Researcher: The target is the helix-hairpin-helix domain-containing protein from Leuconostoc: MPSHVSNHAADQKQVDQKQGNRAEHTETKVLIDIKGAVKQPGVYDVSQQPRLQAAVAKAGGLTDQAEILTINLAQKLTDGQMVYIPTKGEHLSEQAPSASQAQKDKVNLNTATVAELQTLEGIGEKKAEQIIAYREANGGFKQISDLKAVSGIGEKRFETLKDSLTV

The starting minibinder is: SYYYVMRLREDLKPDLDQIEEDYLETGDEEAMEALVKVNETMVNIFIKKYLPNDPELAREVREMFERMVREMKERVRRKAGQ

Predicted structure:
């Protein structure tokens, strides 16, 4: 069990030292290494407000290149955490940015969660669960048109959905 | 279009809730304003990237953010007696 830094000689008397499990003093130090699309990357003390937005504020704010749809400024931070603020395109590109968007716009019938299935027009929670039940009972979908085998999804509904589906 | 605005609103709400919560614990108005400014910058980046050709919707987004901030500050002032 890693000891806290307060483990210095004065209270190395493990007798009462193990702040064991009650070490979260309200002023625990939180140092964060922030990188990426901020104006001044570096290490900052955010102990008073250990949230990403505080680290970003100390780093001078986001740059114009920040990928803002992927960051959670309310995220709680912990001491020693490294945080990377993505640049637009950098995380989409991973090297070849243009390819990923077309695939990401479709719902994969074989991997989608209930929540992802519910983004489809006319598919609520009950229908999404039925789709998953079919997937489990049949070993997955072999092609998107197999969706028509699910109760309550016929040709008309499938036609409205097919451009949003993949397997 | 409107999808992006709803997405932004959902991102901003927890940010502002956290700012309110932190202020209620610390009383630090300068820290609160700095955090609001971070979120304002995010809104400006959003407008520039996703609404460059829709100035009316951009104005609505900015007004939405300003209202959210104003409502948060009113709750904070009532609790702080300010």
């Amino acid at each position: 069990m890693p000891s806290h830094v307060s483990n210095h000689a004065a209270d190395q008397k493990q007798v009462d030292q193990k702040q064991g499990n009650r070490a979260e003093h309200t002023e625990t130090k939180v140092l964060i290494d922030i990188k990426g699309a901020v104006k001044q990357p570096g290490v900052y003390d955010v102990s008073q407000q250990p949230r990403l937005q505080a680290a970003v504020a100390k780093a001078g704010g986001l740059t114009d290149q920040a990928e803002i749809l992927t960051i959670n400024l309310a995220q709680k931070l912990t001491d020693g955490q490294m945080v990377y603020i993505p640049t637009k395109g950098e995380h989409l590109s991973e090297q070849a940015p243009s390819a990923s968007q077309a695939q990401k716009d479709k719902v994969n019938l074989n991997t989608a969660t209930v929540a992802e299935l519910q983004t489809l027009e006319g598919i609520g929670e009950k229908k999404a669960e039925q789709i998953i039940a079919y997937r489990e009972a049949n070993g997955g979908f072999k092609q998107i048109s197999d969706l028509k085998a699910v109760s309550g999804i016929g040709e008309k509904r499938f036609e409205t959905l097919k451009d949003s589906l993949t397997v | 279009s409107y999808y992006y605005v709803m997405r932004l609103r959902e991102d901003l709400k927890p940010d502002l809730d956290q700012i309110e919560e932190d202020y209620l614990e610390t009383g630090d108005e300068e820290a609160m304003e700095a955090l609001v400014k971070v979120n304002e910058t995010m809104v400006n980046i959003f407008i520039k990237k996703y609404l460059p050709n829709d100035p009316e919707l951009a104005r609505e987004v900015r007004e939405m953010f300003e209202r959210m901030v104003r409502e948060m500050k009113e709750r904070v002032r009532r609790k702080a007696g300010q």

Modeller: Every structure and outcome here reflects a computed view of the interface rather than a lab measurement.

Researcher: True or false: relative to the starting binder, I45F would favor binding.

Modeller: False; it is predicted to disfavor binding strongly. Ile45, in the binder's second helix, rests against the target's Leu62, Asp64 and Ile68. With phenylalanine, the binder has no reliable placement. Both residues are hydrophobic, so the difficulty probably lies in shape.

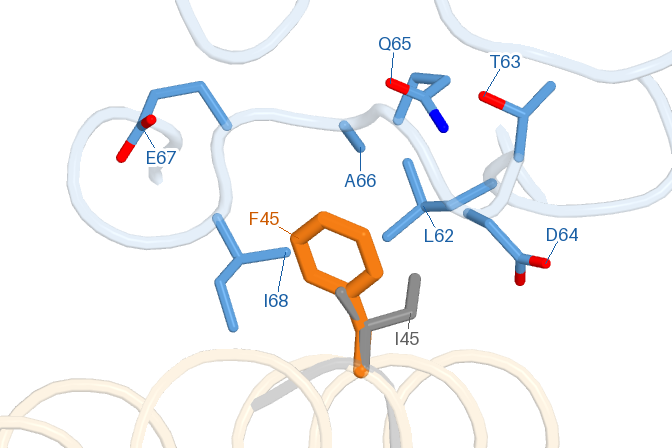
I45F near target Leu62, Asp64 and Ile68, with the old side chain gray, the new one orange and target residues blue. Only one of the repeated predictions is pictured each time, with dashes for its possible hydrogen bonds; a bond that most other predictions lack is treated as absent in the text.

Researcher: Does I19L leave binding unchanged?

Modeller: No, predicted binding drops sharply. Ile19, in the binder's first helix, lies against target Gln53, and with leucine the docking becomes uncertain. Leucine has the same volume but branches farther from the backbone, which suggests that geometry matters here.

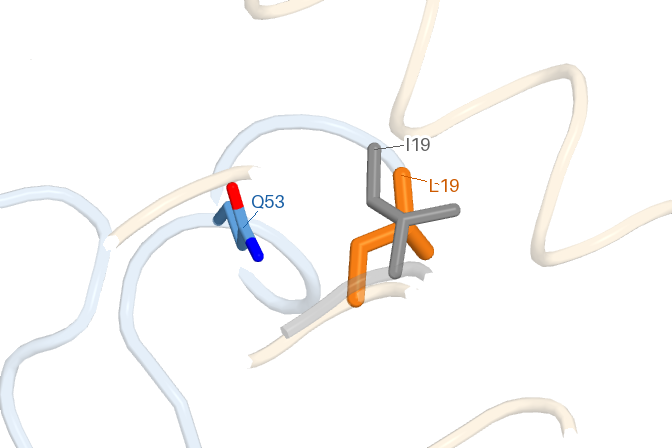
I19L beside target Gln53.

Researcher: I'm thinking about Y50W for the binder. Worth it?

Modeller: Probably not; binding is predicted to fall steeply. Tyr50, in the second helix, contacts target Leu69, whereas the tryptophan variant has no convincing bound arrangement. The larger ring system may not fit where tyrosine does.

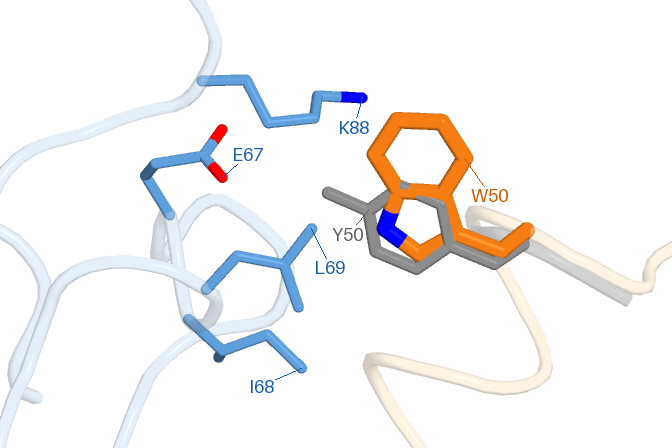
Y50W with target Glu67, Ile68, Leu69 and Lys88.

Researcher: True or false: I45V would improve on the starting design.

Modeller: False; expected binding is far weaker. Valine keeps isoleucine's branching but is a carbon shorter, and the binder cannot be placed with confidence. It may no longer fill the space beside target Leu62, Asp64 and Ile68.

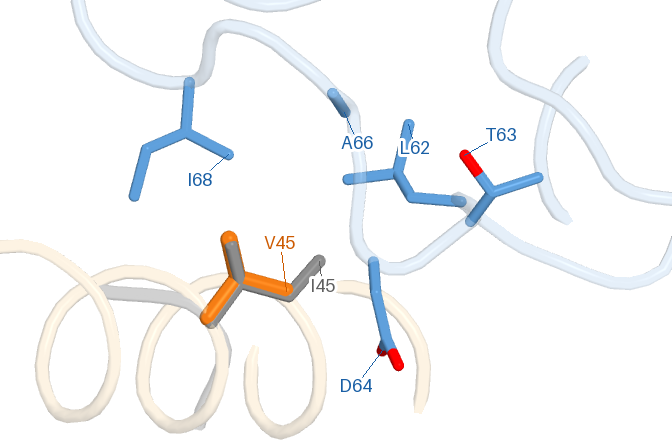
I45V with target Leu62, Asp64 and Ile68.

Researcher: Does I45L leave binding where it is?

Modeller: No, it goes down a long way in the prediction, again without a dependable pose. Larger, smaller and equally sized hydrophobic residues all fare badly, so I infer that the target patch around Leu62 and Ile68 suits isoleucine's particular shape.

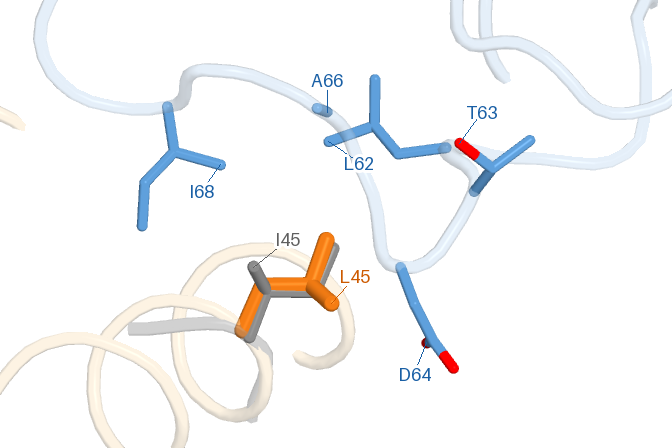
I45L with target Leu62, Asp64 and Ile68.

Researcher: Would I19D be worth making?

Modeller: Probably not; a large loss of binding is predicted. Aspartate puts a short, charged group where isoleucine meets target Gln53, and no trustworthy complex emerges. Together with leucine's result, this suggests a need for nonpolar surface of a specific shape.

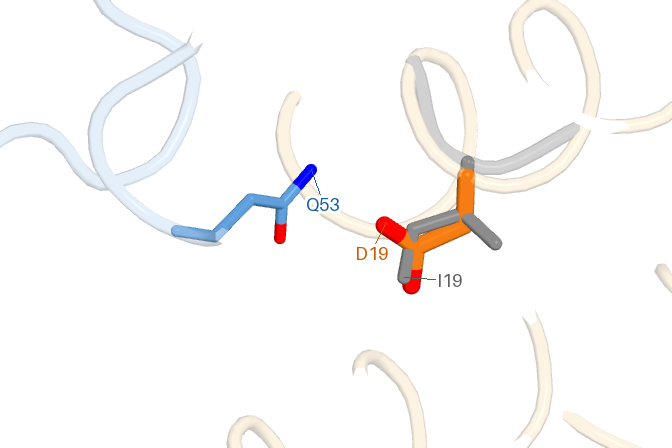
I19D beside target Gln53.

Researcher: True or false: D11L would favor binding relative to the start.

Modeller: True, by prediction, and it is carried forward in the best design so far. Asp11, in the binder's first helix, only grazes target Leu69, while leucine settles against it. Replacing a charge beside a hydrophobic side chain plausibly explains the gain. Binder Lys49 also picks up a salt bridge to target Glu67.

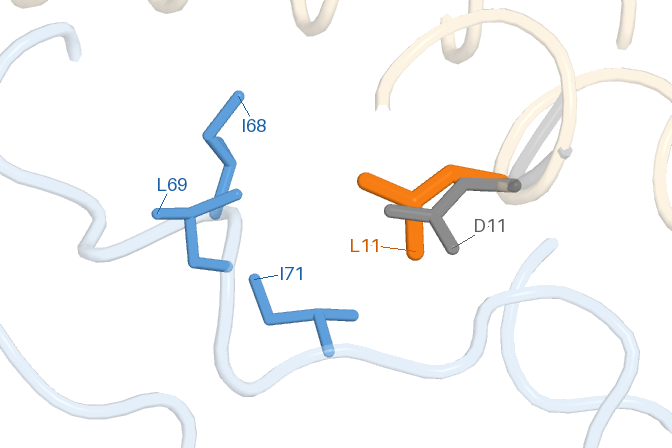
D11L with target Ile68, Leu69 and Ile71.

Researcher: Does adding F46Y leave binding unchanged?

Modeller: No, modelled binding goes down. Phe46, in the second helix, touches target Ile68, and tyrosine reaches both Ile68 and Leu69. Its hydroxyl may be costly among those nonpolar side chains. Binder Tyr4 also loses a hydrogen bond to the backbone of target Val114.

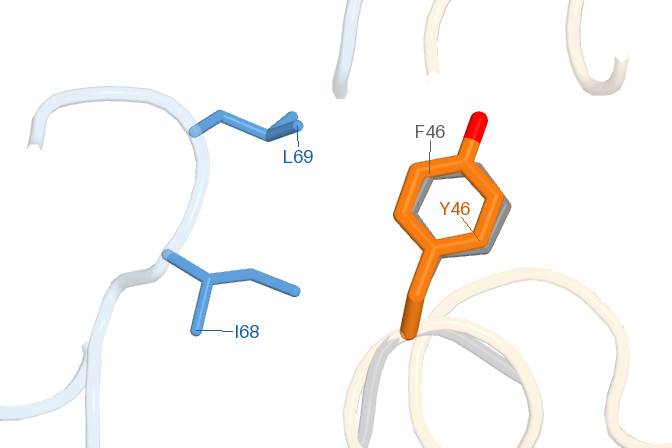
F46Y with target Ile68 and Leu69.

Researcher: I'm considering Y3F as the next step. Worth it?

Modeller: Not for binding; little change is expected, and it is not kept. Neither ring at this first-helix position makes lasting contact with the target. The neighboring Tyr4 loses contact with target Ile132, apparently at little cost.

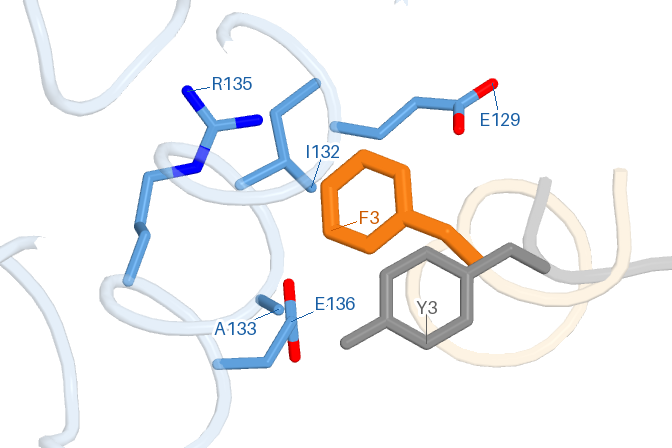
Y3F with target Glu129, Ile132 and Glu136.

Researcher: True or false: S1Y would favor binding over the best design so far.

Modeller: False; predicted binding falls. Ser1, in the loop that begins the binder, just brushes target Glu129, and tyrosine finds no consistent partner. So small a difference in contacts does not explain the result.

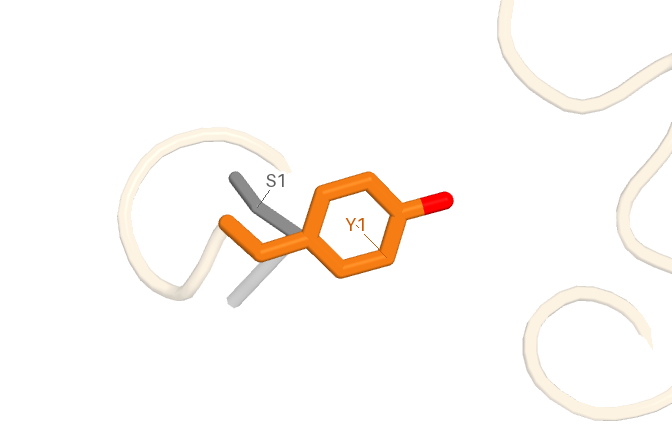
S1Y on the binder, with no target residue near enough to draw.

Researcher: Is binding unaffected by D22P?

Modeller: No, it is predicted to go down. Both residues touch target Gln49 from the first helix. Binder Gln18 gains a hydrogen bond from its backbone to target Gln49 and a contact with target Ala74, but binder Ile19 and Tyr4 part from target Gln53 and Ile132, respectively. Proline cannot donate a helical hydrogen bond, so it may distort this helix.

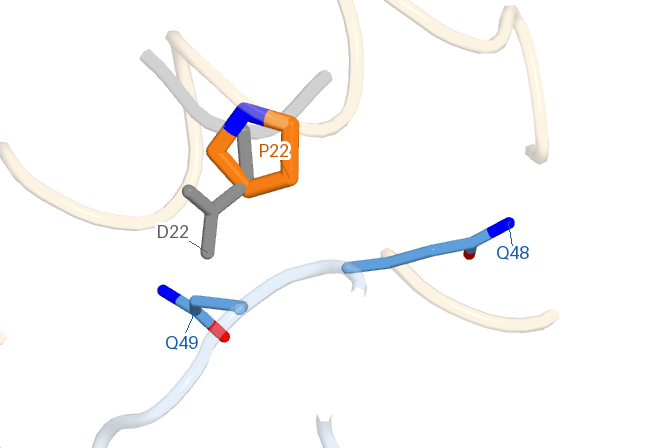
D22P with target Gln48 and Gln49.

Researcher: What about K49Q in the binder? Is it worthwhile?

Modeller: Probably, yes. A gain in binding is predicted, and the substitution joins D11L. Lys49, in the second helix, forms a salt bridge with target Glu67 and touches Thr113. Glutamine instead hydrogen-bonds to the backbone of target Asp64 and Ala66 and lies against target Lys88. A neutral amide may suit that loop better than a positive charge near another lysine.

The binder also shifts, so the gain may not be purely local. Its Tyr4 and Phe46 now meet target Leu69, while Tyr4 leaves target Val114 and Ile132, and Tyr50 leaves target Thr113.

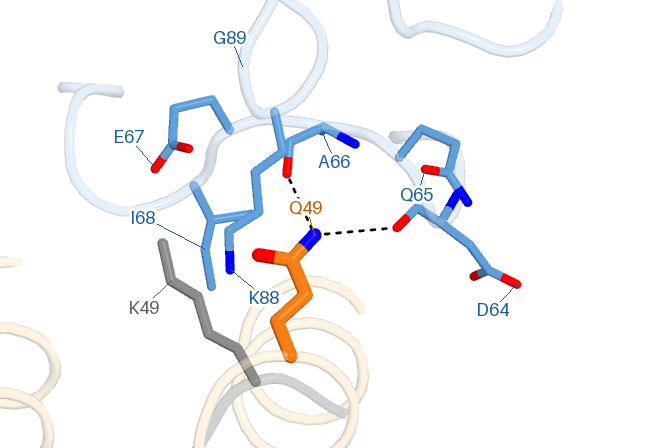
K49Q with target Asp64, Ala66, Glu67 and Lys88.

Researcher: True or false: adding D15W to that design would favor binding.

Modeller: False; computed binding is much weaker. Asp15, in the first helix, touches target Leu73 and hydrogen-bonds to the backbone of Ala74, while its own backbone bonds to target Gln53. Tryptophan keeps the Gln53 bond, bonds to target Asn72 and spreads over Asn72, Leu73 and Ala74. Binder Tyr50 also reaches target Ile68. However, binder Leu11 loses target Leu69, and binder Gln18 loses its hydrogen bond to target Arg51. The bulky ring seems to make its contacts at its neighbors' expense.

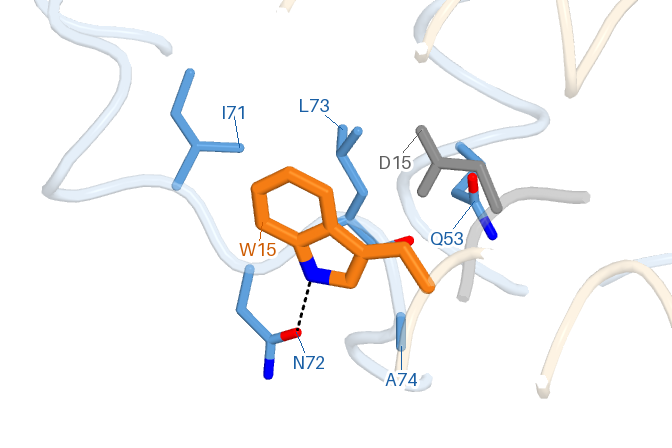
D15W with target Gln53, Asn72, Leu73 and Ala74.

Researcher: Does D15A leave binding unchanged?

Modeller: No, predicted binding goes up, and it is kept alongside D11L and K49Q. Alanine retains the backbone hydrogen bond to target Gln53 and gives up the contacts with Leu73 and Ala74, while binder Met42 gains one with target Ile71. A small, helix-favoring residue may avoid both the cost of burying aspartate and the crowding from tryptophan.

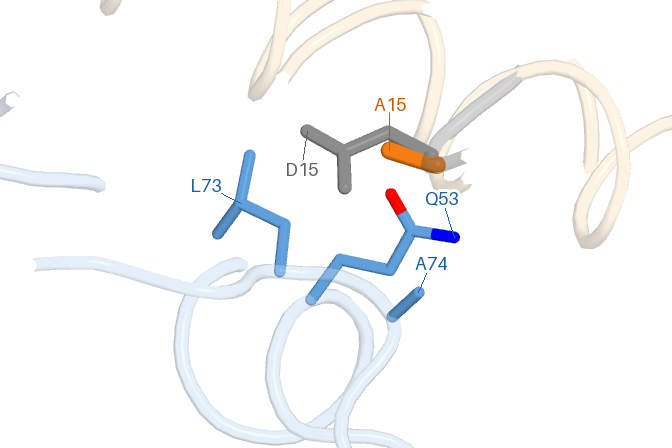
D15A with target Gln53, Leu73 and Ala74.

Researcher: I'm thinking about V38T. Worth it?

Modeller: Not for binding, which is expected to stay about the same, so valine remains. Val38, in the second helix, nestles against target Val56, Ala57 and Leu73. Threonine, similar in shape but polar, keeps only Val56, suggesting some tolerance at this position.

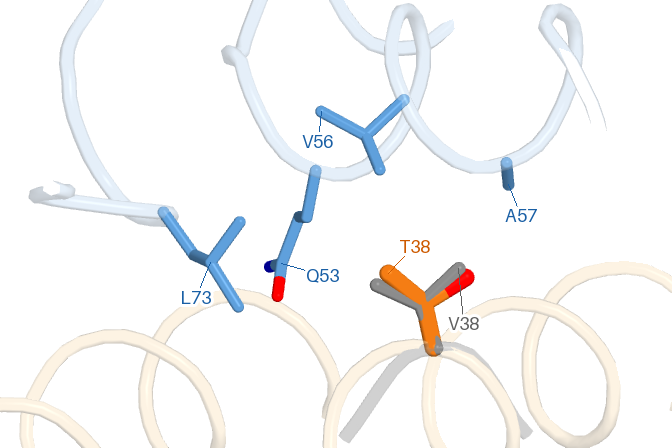
V38T with target Val56, Ala57 and Leu73.

Researcher: True or false: relative to the best design so far, G81A would favor binding.

Modeller: False; predicted binding is essentially unaffected, and glycine stays. Neither residue engages the target consistently from this loop at the binder's end, which probably explains why.

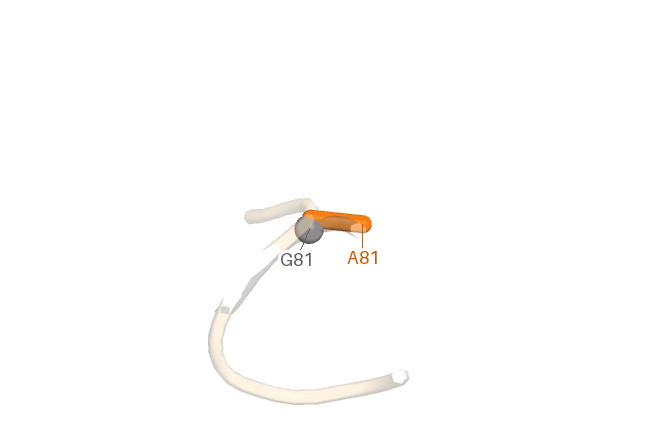
G81A on the binder, with no target residue near enough to draw.

Researcher: Which design ranks highest overall?

Modeller: The one carrying D11L, D15A and K49Q, which has a confidently modelled interface and is predicted to bind far better than the start: SYYYVMRLRELLKPALDQIEEDYLETGDEEAMEALVKVNETMVNIFIKQYLPNDPELAREVREMFERMVREMKERVRRKAGQ

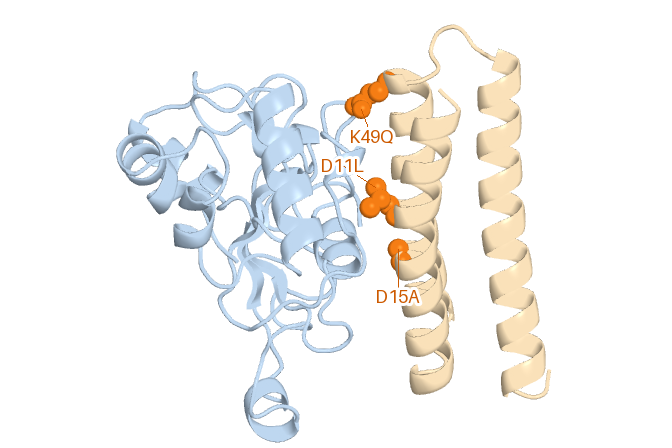
The whole final complex, with the target pale blue, the binder pale orange and the D11L, D15A and K49Q side chains as orange spheres.

Researcher: So what does this target want from a binder?

Modeller: The predictions favor hydrophobic cover for the target's Ile68, Leu69 and Leu73. Binder Leu11 joins Tyr4, Arg7, Phe46 and Tyr50 around Leu69, while binder Met42 spans Ile68, Ile71 and Leu73. Isoleucine is preferred at binder positions 19 and 45, where even leucine fares badly.

Around that core, they favor well-placed polar groups. On the binder, Gln49 bonds to the target's loop backbone, Lys48 pairs with target Asp64, Gln18 bonds to target Arg51, and Asn39 bonds to target Gln53, which binder Leu35 also touches. Binder position 15 does best small and neutral, reaching Gln53 through its backbone.

On the binder, the predictions argue against aspartate at 11, 15 or 19, tryptophan at 15 or 50, tyrosine at 1 or 46, and proline at 22. Conservative substitutions at 3, 38 and 81 make little difference. Extra local contacts do not guarantee a predicted gain, so judge each side chain by what happens across the whole interface.